The target is a DUF1643 domain-containing protein from Paenibacillus, and the binder is a nanobody. No experiment stands behind what follows: the structures and the effects on binding are all computed, none measured.

Target sequence: MKQGAMFDSERKYRYLLTREWDITRPKLLYIMLNPSTANESSEDQTSRQCLFFANKFQYGSLEVVNLYSLRSTDPKRLKESLIDPVGLETDKYIIEAALRADRVVIAWGEKHFFNKRDKKVME

Starting nanobody, numbered straight along the chain: QVQLVESGGGLVQAGGSLRLSCVVSGSVSYILEAGWYRQAPGKQRELVAAILLNGRTNYVDSVKGRFTISKDNAKKTVYLQMNSLKPEDTADYFCNLLLLGGGLSEVWGQGTQVTVSS

Folding the sequences together gives this model.
Amino acid sequence: MKQGAMFDSERKYRYLLTREWDITRPKLLYIMLNPSTANESSEDQTSRQCLFFANKFQYGSLEVVNLYSLRSTDPKRLKESLIDPVGLETDKYIIEAALRADRVVIAWGEKHFFNKRDKKVME
Amino acid sequence: QVQLVESGGGLVQAGGSLRLSCVVSGSVSYILEAGWYRQAPGKQRELVAAILLNGRTNYVDSVKGRFTISKDNAKKTVYLQMNSLKPEDTADYFCNLLLLGGGLSEVWGQGTQVTVSS
Repeated sequence: MKQGAMFDSERKYRYLLTREWDITRPKLLYIMLNPSTANESSEDQTSRQCLFFANKFQYGSLEVVNLYSLRSTDPKRLKESLIDPVGLETDKYIIEAALRADRVVIAWGEKHFFNKRDKKVME
Repeated sequence: QVQLVESGGGLVQAGGSLRLSCVVSGSVSYILEAGWYRQAPGKQRELVAAILLNGRTNYVDSVKGRFTISKDNAKKTVYLQMNSLKPEDTADYFCNLLLLGGGLSEVWGQGTQVTVSS
């Protein structure tokens, strides 16, 4: 499986996570609220769930982008009101990933948007 | 503030055609996905067709070959061409946009009724 991630130089922002296992199958894009702890070489529970569903629904690659690219699991960082939670490259990575994708899924609040074009419809 | 106005619905005989229009008003930066959804009485709302930023299209199986989604960026309009209409296509049809610009948002129109008589 080909793996990647794109961060800023200080690795405070994760703009993109990539996983590719079958180039003959469609590419799935997840748009999430904020990044998990996964990186170019490791998975966490969130990224493992994304991989599971992407493979189950016959996708061959996965990209993850975020509305807020700041990596923040530390409560002390959440109290720093001057830190930009979005990141300078966020919209660029979202647009470029959308241009590559065969499907786009919004994966926050309502986790069941994986197949909104044929089985799941947001009410 | 973005608004969607659907038009083009109405009553049509089976086998006929309709063209739905969804005009986007307001300031938008990017439309990541535009779609048409439908809801028949007593049924869940379902996706009919979608068009992505890169121009790829997706259709529910029951409309493939009969319906065509398209967009005109200059007119800020999304279309659904509906040919060979069947009574089971009777529903309220809703335009939906996934927008990027100052965050991510989803916008729905008010709907336009399509009624296909036998």

Carrying p.Glu33Asp, p.Leu100Tyr and p.Leu104Gln, the binder is predicted to bind far worse than the running best, which at this point is the starting design. Before the change, the binder's Glu33 in CDR1 forms a salt bridge with the target's Arg117. In CDR3, Leu100 rests on Asp91, Ile94 and Ile95 of a target helix, while Leu104 sits against Leu67, Ile106 and Trp108. For the mutant, the model can't settle on a binding pose, so there are no new contacts to read. One likely contributor is Gln104, a polar side chain placed among mostly greasy neighbors. The starting design stays the running best.

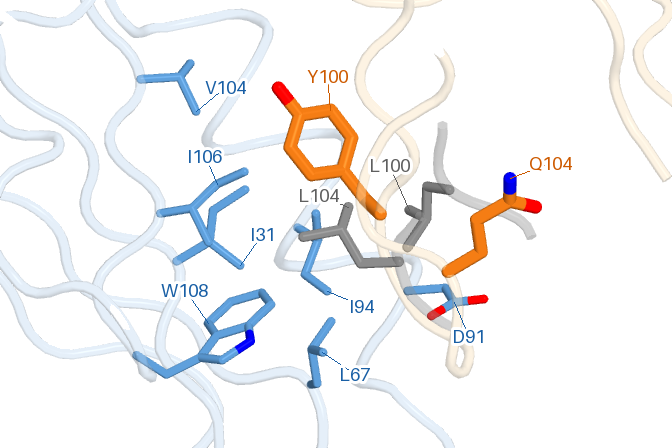
Close-up of p.Leu100Tyr and p.Leu104Gln, with the old side chains gray, the new ones orange and target residues including Leu67, Asp91, Ile106 and Trp108 blue. Each close-up shows one of several predicted models, with close polar atoms joined by dashes; the text goes by what most predictions agree on, which may be fewer bonds.

Where p.Ser29Gly, p.Asn54Gly and p.Leu100Tyr are made, this binder's predicted affinity climbs. Residue 29, in CDR1, has no steady contact with the target before or after. In CDR2, Asn54 gives up its side-chain hydrogen bonds to the backbone of Leu99 and Ala101, and Gly54 only grazes the helix. Tyr100 keeps its predecessor's contacts with Asp91, Ile94 and Ile95 and adds a hydrogen bond to Asp91. The whole pose also shifts, bringing the binder's Leu53 onto Ala98 and Leu98 onto Val104. Tyrosine probably suits this spot because it is both aromatic and polar, though the three mutations can't be separated. All three carry forward.

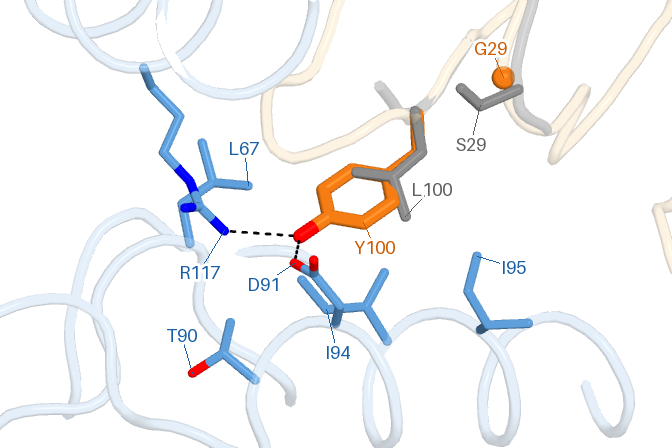
Close-up of p.Ser29Gly and p.Leu100Tyr, with target residues including Asp91, Ile94, Ile95 and Arg117.

The next mutant is p.Leu52Tyr, p.Arg56Gly and p.Gly103Asn; its predicted classification is affinity-enhancing. In CDR2, Leu52 touches the target's Asp102 and Arg103, and Tyr52 reaches Val104 as well. Nearby, Arg56 loses a salt bridge with Asp102 and a hydrogen bond to the backbone of Arg100, leaving Gly56 with almost nothing. Residue 103, in CDR3, makes no steady contact either way. The larger surface of Tyr52 may outweigh what Arg56 gives up, but the contacts alone don't settle it. This becomes the new running best.

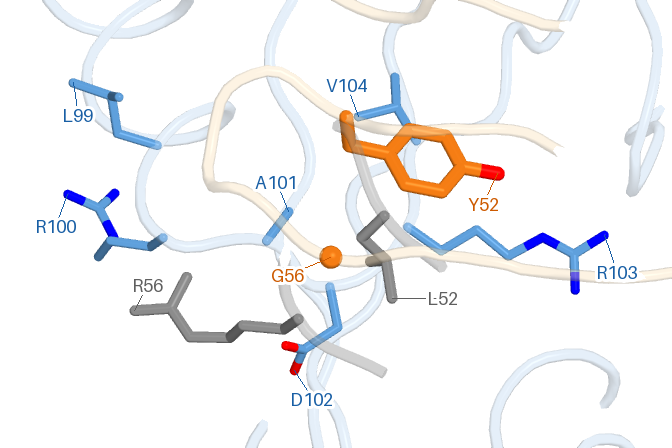
Close-up of p.Leu52Tyr and p.Arg56Gly, with target residues including Asp102, Arg103 and Val104.

With the running best as the baseline, p.Leu53Arg, p.Asn96Val and p.Leu104Asp are predicted to lower affinity for the target by a wide margin. Leu53 had been nestled on Ala98 and Leu99, Asn96 hydrogen-bonded to Arg117, and Leu104 in contact with Leu67 and Ile106. No dependable pose emerges for the mutant. A charged aspartate facing the nonpolar Leu67 and Ile106 is a plausible problem, but arginine at 53 and valine at 96 arrive with it, so the blame stays shared. None of the three is kept.

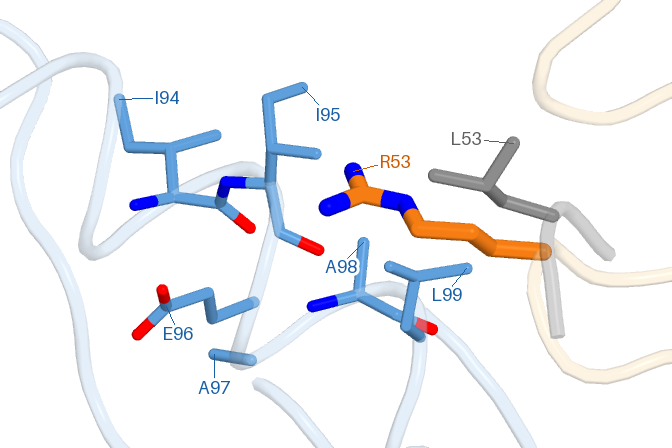
Close-up of p.Leu53Arg, with target residues including Ile95, Ala98 and Leu99.

For p.Leu104Ile, the predicted change in binding is none to speak of. Isoleucine holds on to Leu67 and Ile106 and also touches Ile31 and Trp108. It is as greasy as leucine and similar in size, which probably explains why the swap is tolerated. As a lone mutation, it speaks cleanly for this position. With no gain to bank, the running best keeps Leu104.

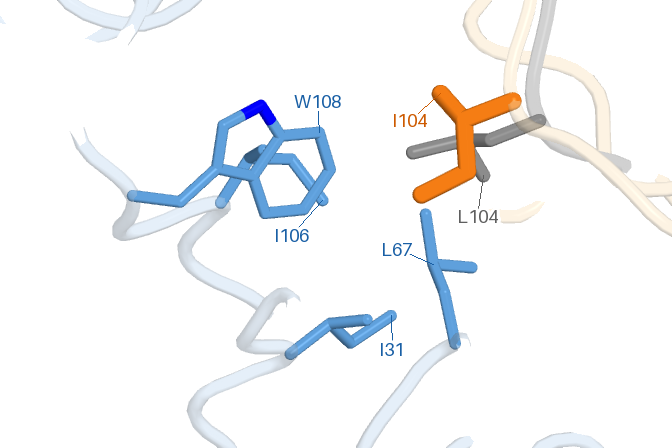
Close-up of p.Leu104Ile, with the target's Ile31, Leu67, Ile106 and Trp108.

Carrying p.Tyr30Val, p.Leu32Ile and p.Leu53Phe, the binder is predicted to bind much worse than the running best. Tyr30 lies on the target's Ile95, Leu32 only skims the surface around Ile94's neighbors Ile95 and Ala98, and Leu53 covers Ala98 and Leu99. All three replacements are nonpolar, yet the model loses its grip on the pose. Valine lacks tyrosine's aromatic ring, which may matter at position 30, but nothing here isolates it. The running best is unchanged.

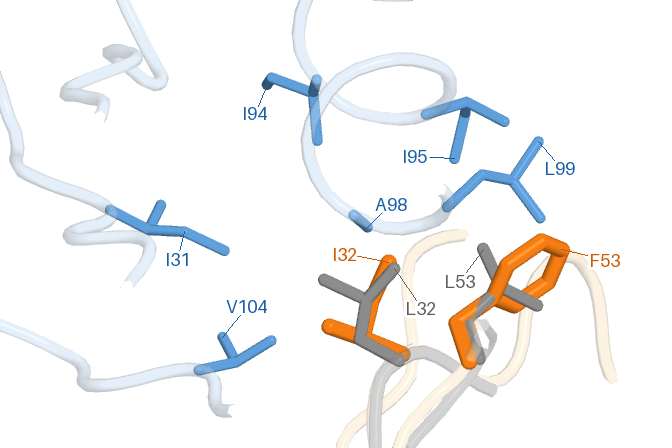
Close-up of p.Leu32Ile and p.Leu53Phe, with target residues including Ile95, Ala98 and Leu99.

Where p.Tyr30Phe, p.Glu33Ser and p.Gly56Thr are made, this binder's predicted affinity slips. Phe30 still covers Ile95, and Thr56 even gains a hydrogen bond to Asp102. Ser33, however, has no steady contact where Glu33 had paired with Arg117. The pose moves too, and the binder's Glu106 loses its own salt bridge with Arg117. Losing negative charge opposite this arginine is the likeliest cost. The mutations are dropped.

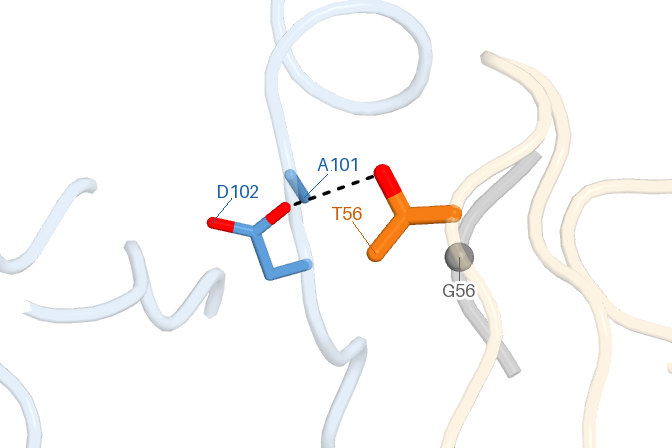
Close-up of p.Gly56Thr, with the target's Ala101 and Asp102.

The next mutant is p.Tyr52Met alone; its predicted classification is affinity-enhancing. Met52 keeps tyrosine's contacts with Asp102, Arg103 and Val104 and adds Ala98 and Ala101. Around it, the binder's Leu32 now meets Ile94 and Ala98, and Glu33 forms a second salt bridge, with Arg103. Methionine is long, flexible and nonpolar, which probably helps it fit this mixed surface. Met52 joins the running best.

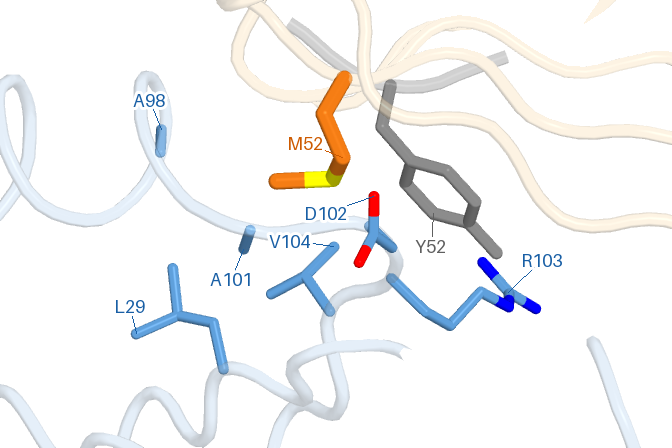
Close-up of p.Tyr52Met, with target residues including Ala98, Ala101, Asp102 and Val104.

With the running best as the baseline, p.Glu33Val, p.Gly56Tyr and p.Glu106Asp are predicted to lower affinity for the target severely. Val33 still touches Val104 but loses the salt bridges with Arg103 and Arg117. Asp106, though still acidic, no longer reaches Arg117 steadily, while Tyr56 gains contact with Asp102. The pose shifts as well. The simplest reading is that the target's arginines lose their charged partners. The running best stands.

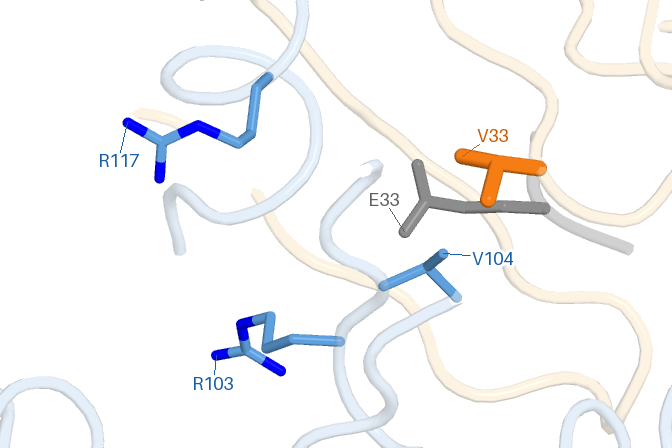
Close-up of p.Glu33Val, with the target's Arg103, Val104 and Arg117.

For p.Asn58Tyr, p.Asn96Tyr and p.Leu104Asp, the predicted change in binding is a large decrease. Asn58, in CDR2, had hydrogen-bonded to Tyr59 and lain against Arg103; Asn96 had hydrogen-bonded to Arg117; Leu104 had filled the space by Ile31, Leu67, Ile106 and Trp108. The modelled mutant has no trustworthy pose. Aspartate among those nonpolar residues is again a reasonable suspect, though not a proven one. Nothing is carried forward.

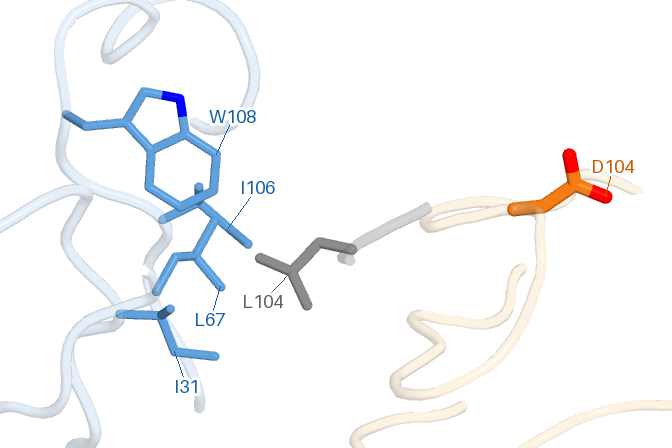
Close-up of p.Leu104Asp, with the target's Ile31, Leu67, Ile106 and Trp108.

Carrying p.Glu33Asp, p.Gly56Ser and p.Leu98Gln, the binder is predicted to bind far worse than the running best. Glu33 had bridged to Arg103 and Arg117, Gly56 had hardly met the target, and Leu98 in CDR3 had lain on Val104 and Ile106. The mutant's placement can't be predicted with confidence. Gln98 puts a polar group against two greasy residues, and Asp33 has a shorter reach than glutamate; either could contribute. The running best holds.

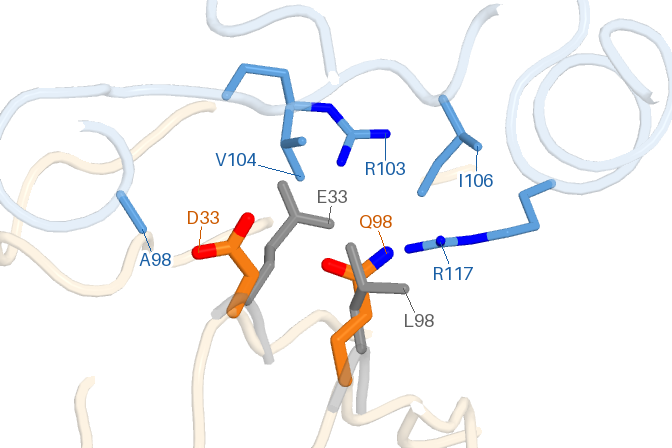
Close-up of p.Glu33Asp and p.Leu98Gln, with target residues including Arg103, Val104, Ile106 and Arg117.

Where p.Leu32Ile, p.Leu53Ser and p.Asn58Trp are made, this binder's predicted affinity is roughly preserved. Ile32 keeps Ala98 but drops Ile94. Ser53 trades its greasy contacts for a side-chain hydrogen bond to the backbone of Ala98. Trp58 stays on Arg103 without the bond to Tyr59. Gains and losses may simply offset each other. The running best is retained.

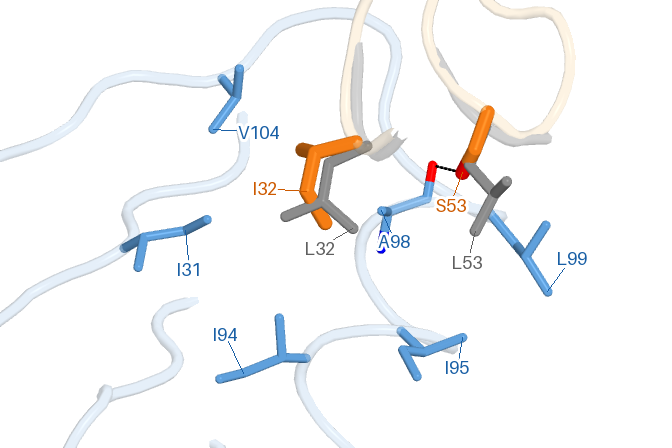
Close-up of p.Leu32Ile and p.Leu53Ser, with target residues including Ile94, Ala98 and Leu99.

The next mutant is p.Gly29Ser, p.Met52Glu and p.Asn103Gly; its predicted classification is affinity-reducing, and strongly so. Residues 29 and 103 have no steady contacts before or after. Glu52 keeps Asp102 and Arg103 but loses Ala98, Ala101 and Val104. Placing a negative charge beside Asp102 while giving up greasy contact probably hurts, even with Arg103 close by. Met52 stays.

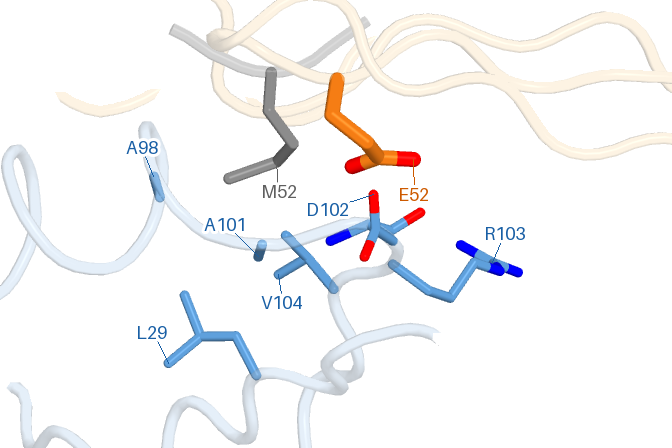
Close-up of p.Met52Glu, with target residues including Ala98, Asp102, Arg103 and Val104.

With the running best as the baseline, p.Gly56Ala, p.Asn96His and p.Leu104Glu are predicted to lower affinity for the target. Ala56 picks up contact with Asp102, but His96 merely brushes Arg117 instead of hydrogen-bonding to it, and Glu104 has no steady contact at all. A charged side chain is a poor match for the nonpolar surroundings Leu104 had occupied, which may explain much of the loss. The mutations are set aside.

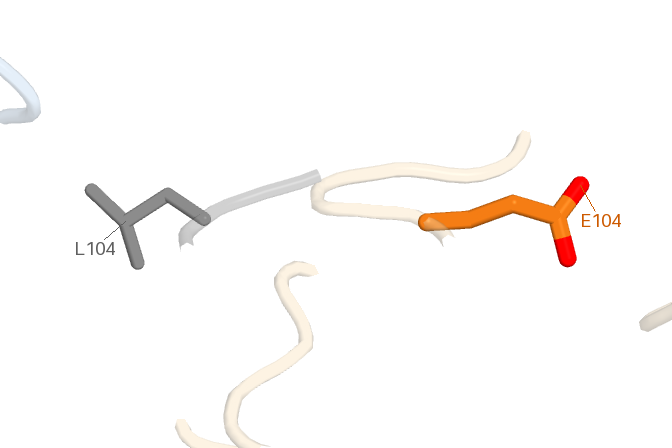
Close-up of p.Leu104Glu, with no target residue near enough to be drawn.

For p.Glu106Phe, the predicted change in binding is a large decrease. The binder's Glu106, in CDR3, had both touched Arg117 and formed a salt bridge with it. Phenylalanine carries no charge to offer that arginine, and the model finds no reliable pose. This mutation stands alone, so the predicted loss belongs to it. Glu106 remains.

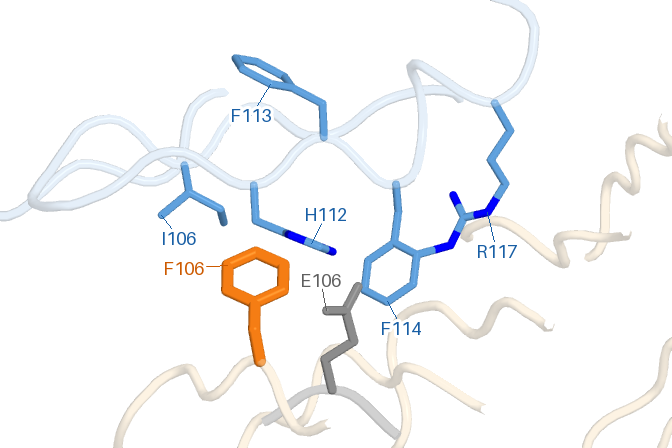
Close-up of p.Glu106Phe, with target residues including Ile106, Phe113 and Arg117.

Carrying p.Tyr30His, p.Gly54Tyr and p.Gly56Arg, the binder is predicted to bind far worse than the running best. His30 still covers Ile95, and Arg56 forms a salt bridge with Asp102. Tyr54 rests on Leu99, but the backbone-to-backbone hydrogen bond that Gly54 made with Ala98 is gone, as is Leu53's contact with Ala98. A bulky side chain at 54 may crowd the helix, although the trio can't be untangled. The running best survives.

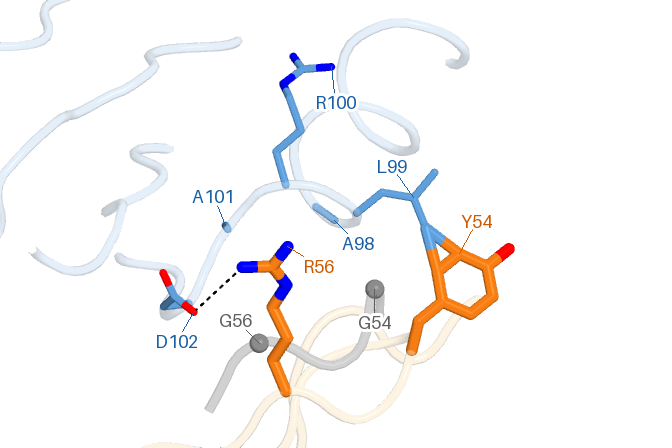
Close-up of p.Gly54Tyr and p.Gly56Arg, with target residues including Ala98, Leu99 and Asp102.

The overall best is therefore the design that gained Met52. It differs from the start by p.Ser29Gly, p.Leu52Met, p.Asn54Gly, p.Arg56Gly, p.Leu100Tyr and p.Gly103Asn, and its predicted binding is far better than the starting design's.

Final nanobody: QVQLVESGGGLVQAGGSLRLSCVVSGSVGYILEAGWYRQAPGKQRELVAAIMLGGGTNYVDSVKGRFTISKDNAKKTVYLQMNSLKPEDTADYFCNLLLYGGNLSEVWGQGTQVTVSS

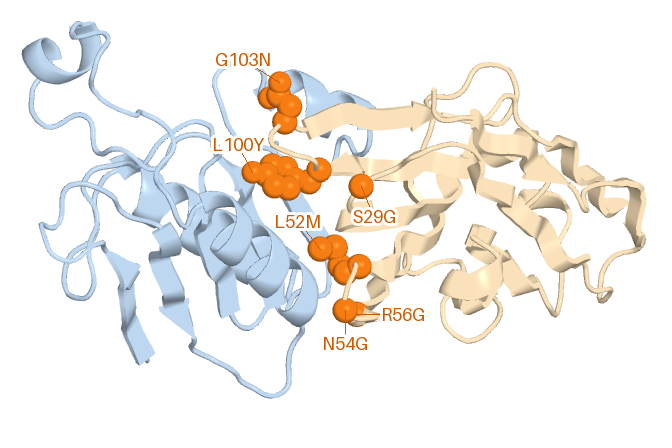
The whole final complex, with the target pale blue, the binder pale orange and the side chains that differ from the start shown as orange spheres.

What does this target want from a binder? The predictions favor acids facing its arginines. Glu106 against Arg117 has the clearest support, since replacing it alone is costly. Glu33, opposite Arg103 and Arg117, looks similar, but every change there came with others. Even aspartate fared badly at both positions, always in company, so glutamate is the safer choice.

Position 104 calls for a greasy side chain: isoleucine matches leucine, while every set containing glutamine, aspartate or glutamate lost ground. Leu98 probably also needs to stay nonpolar against Val104 and Ile106. At 52, methionine is favored over tyrosine, and the set containing glutamate did badly. Tyr100 is worth keeping for its contacts with the helix and its bond to Asp91, though it also appeared in one failed set.

Elsewhere the evidence is softer. Asn96 offers Arg117 a hydrogen bond, and no set that replaced it did well. Positions 32, 53 and 58 tolerated isoleucine, serine and tryptophan together, so they appear more forgiving, though not of every change. Gly54 is best left small. At 56, extra contacts with Asp102 never brought a predicted gain, a useful reminder that adding a contact is not the same as improving a binder.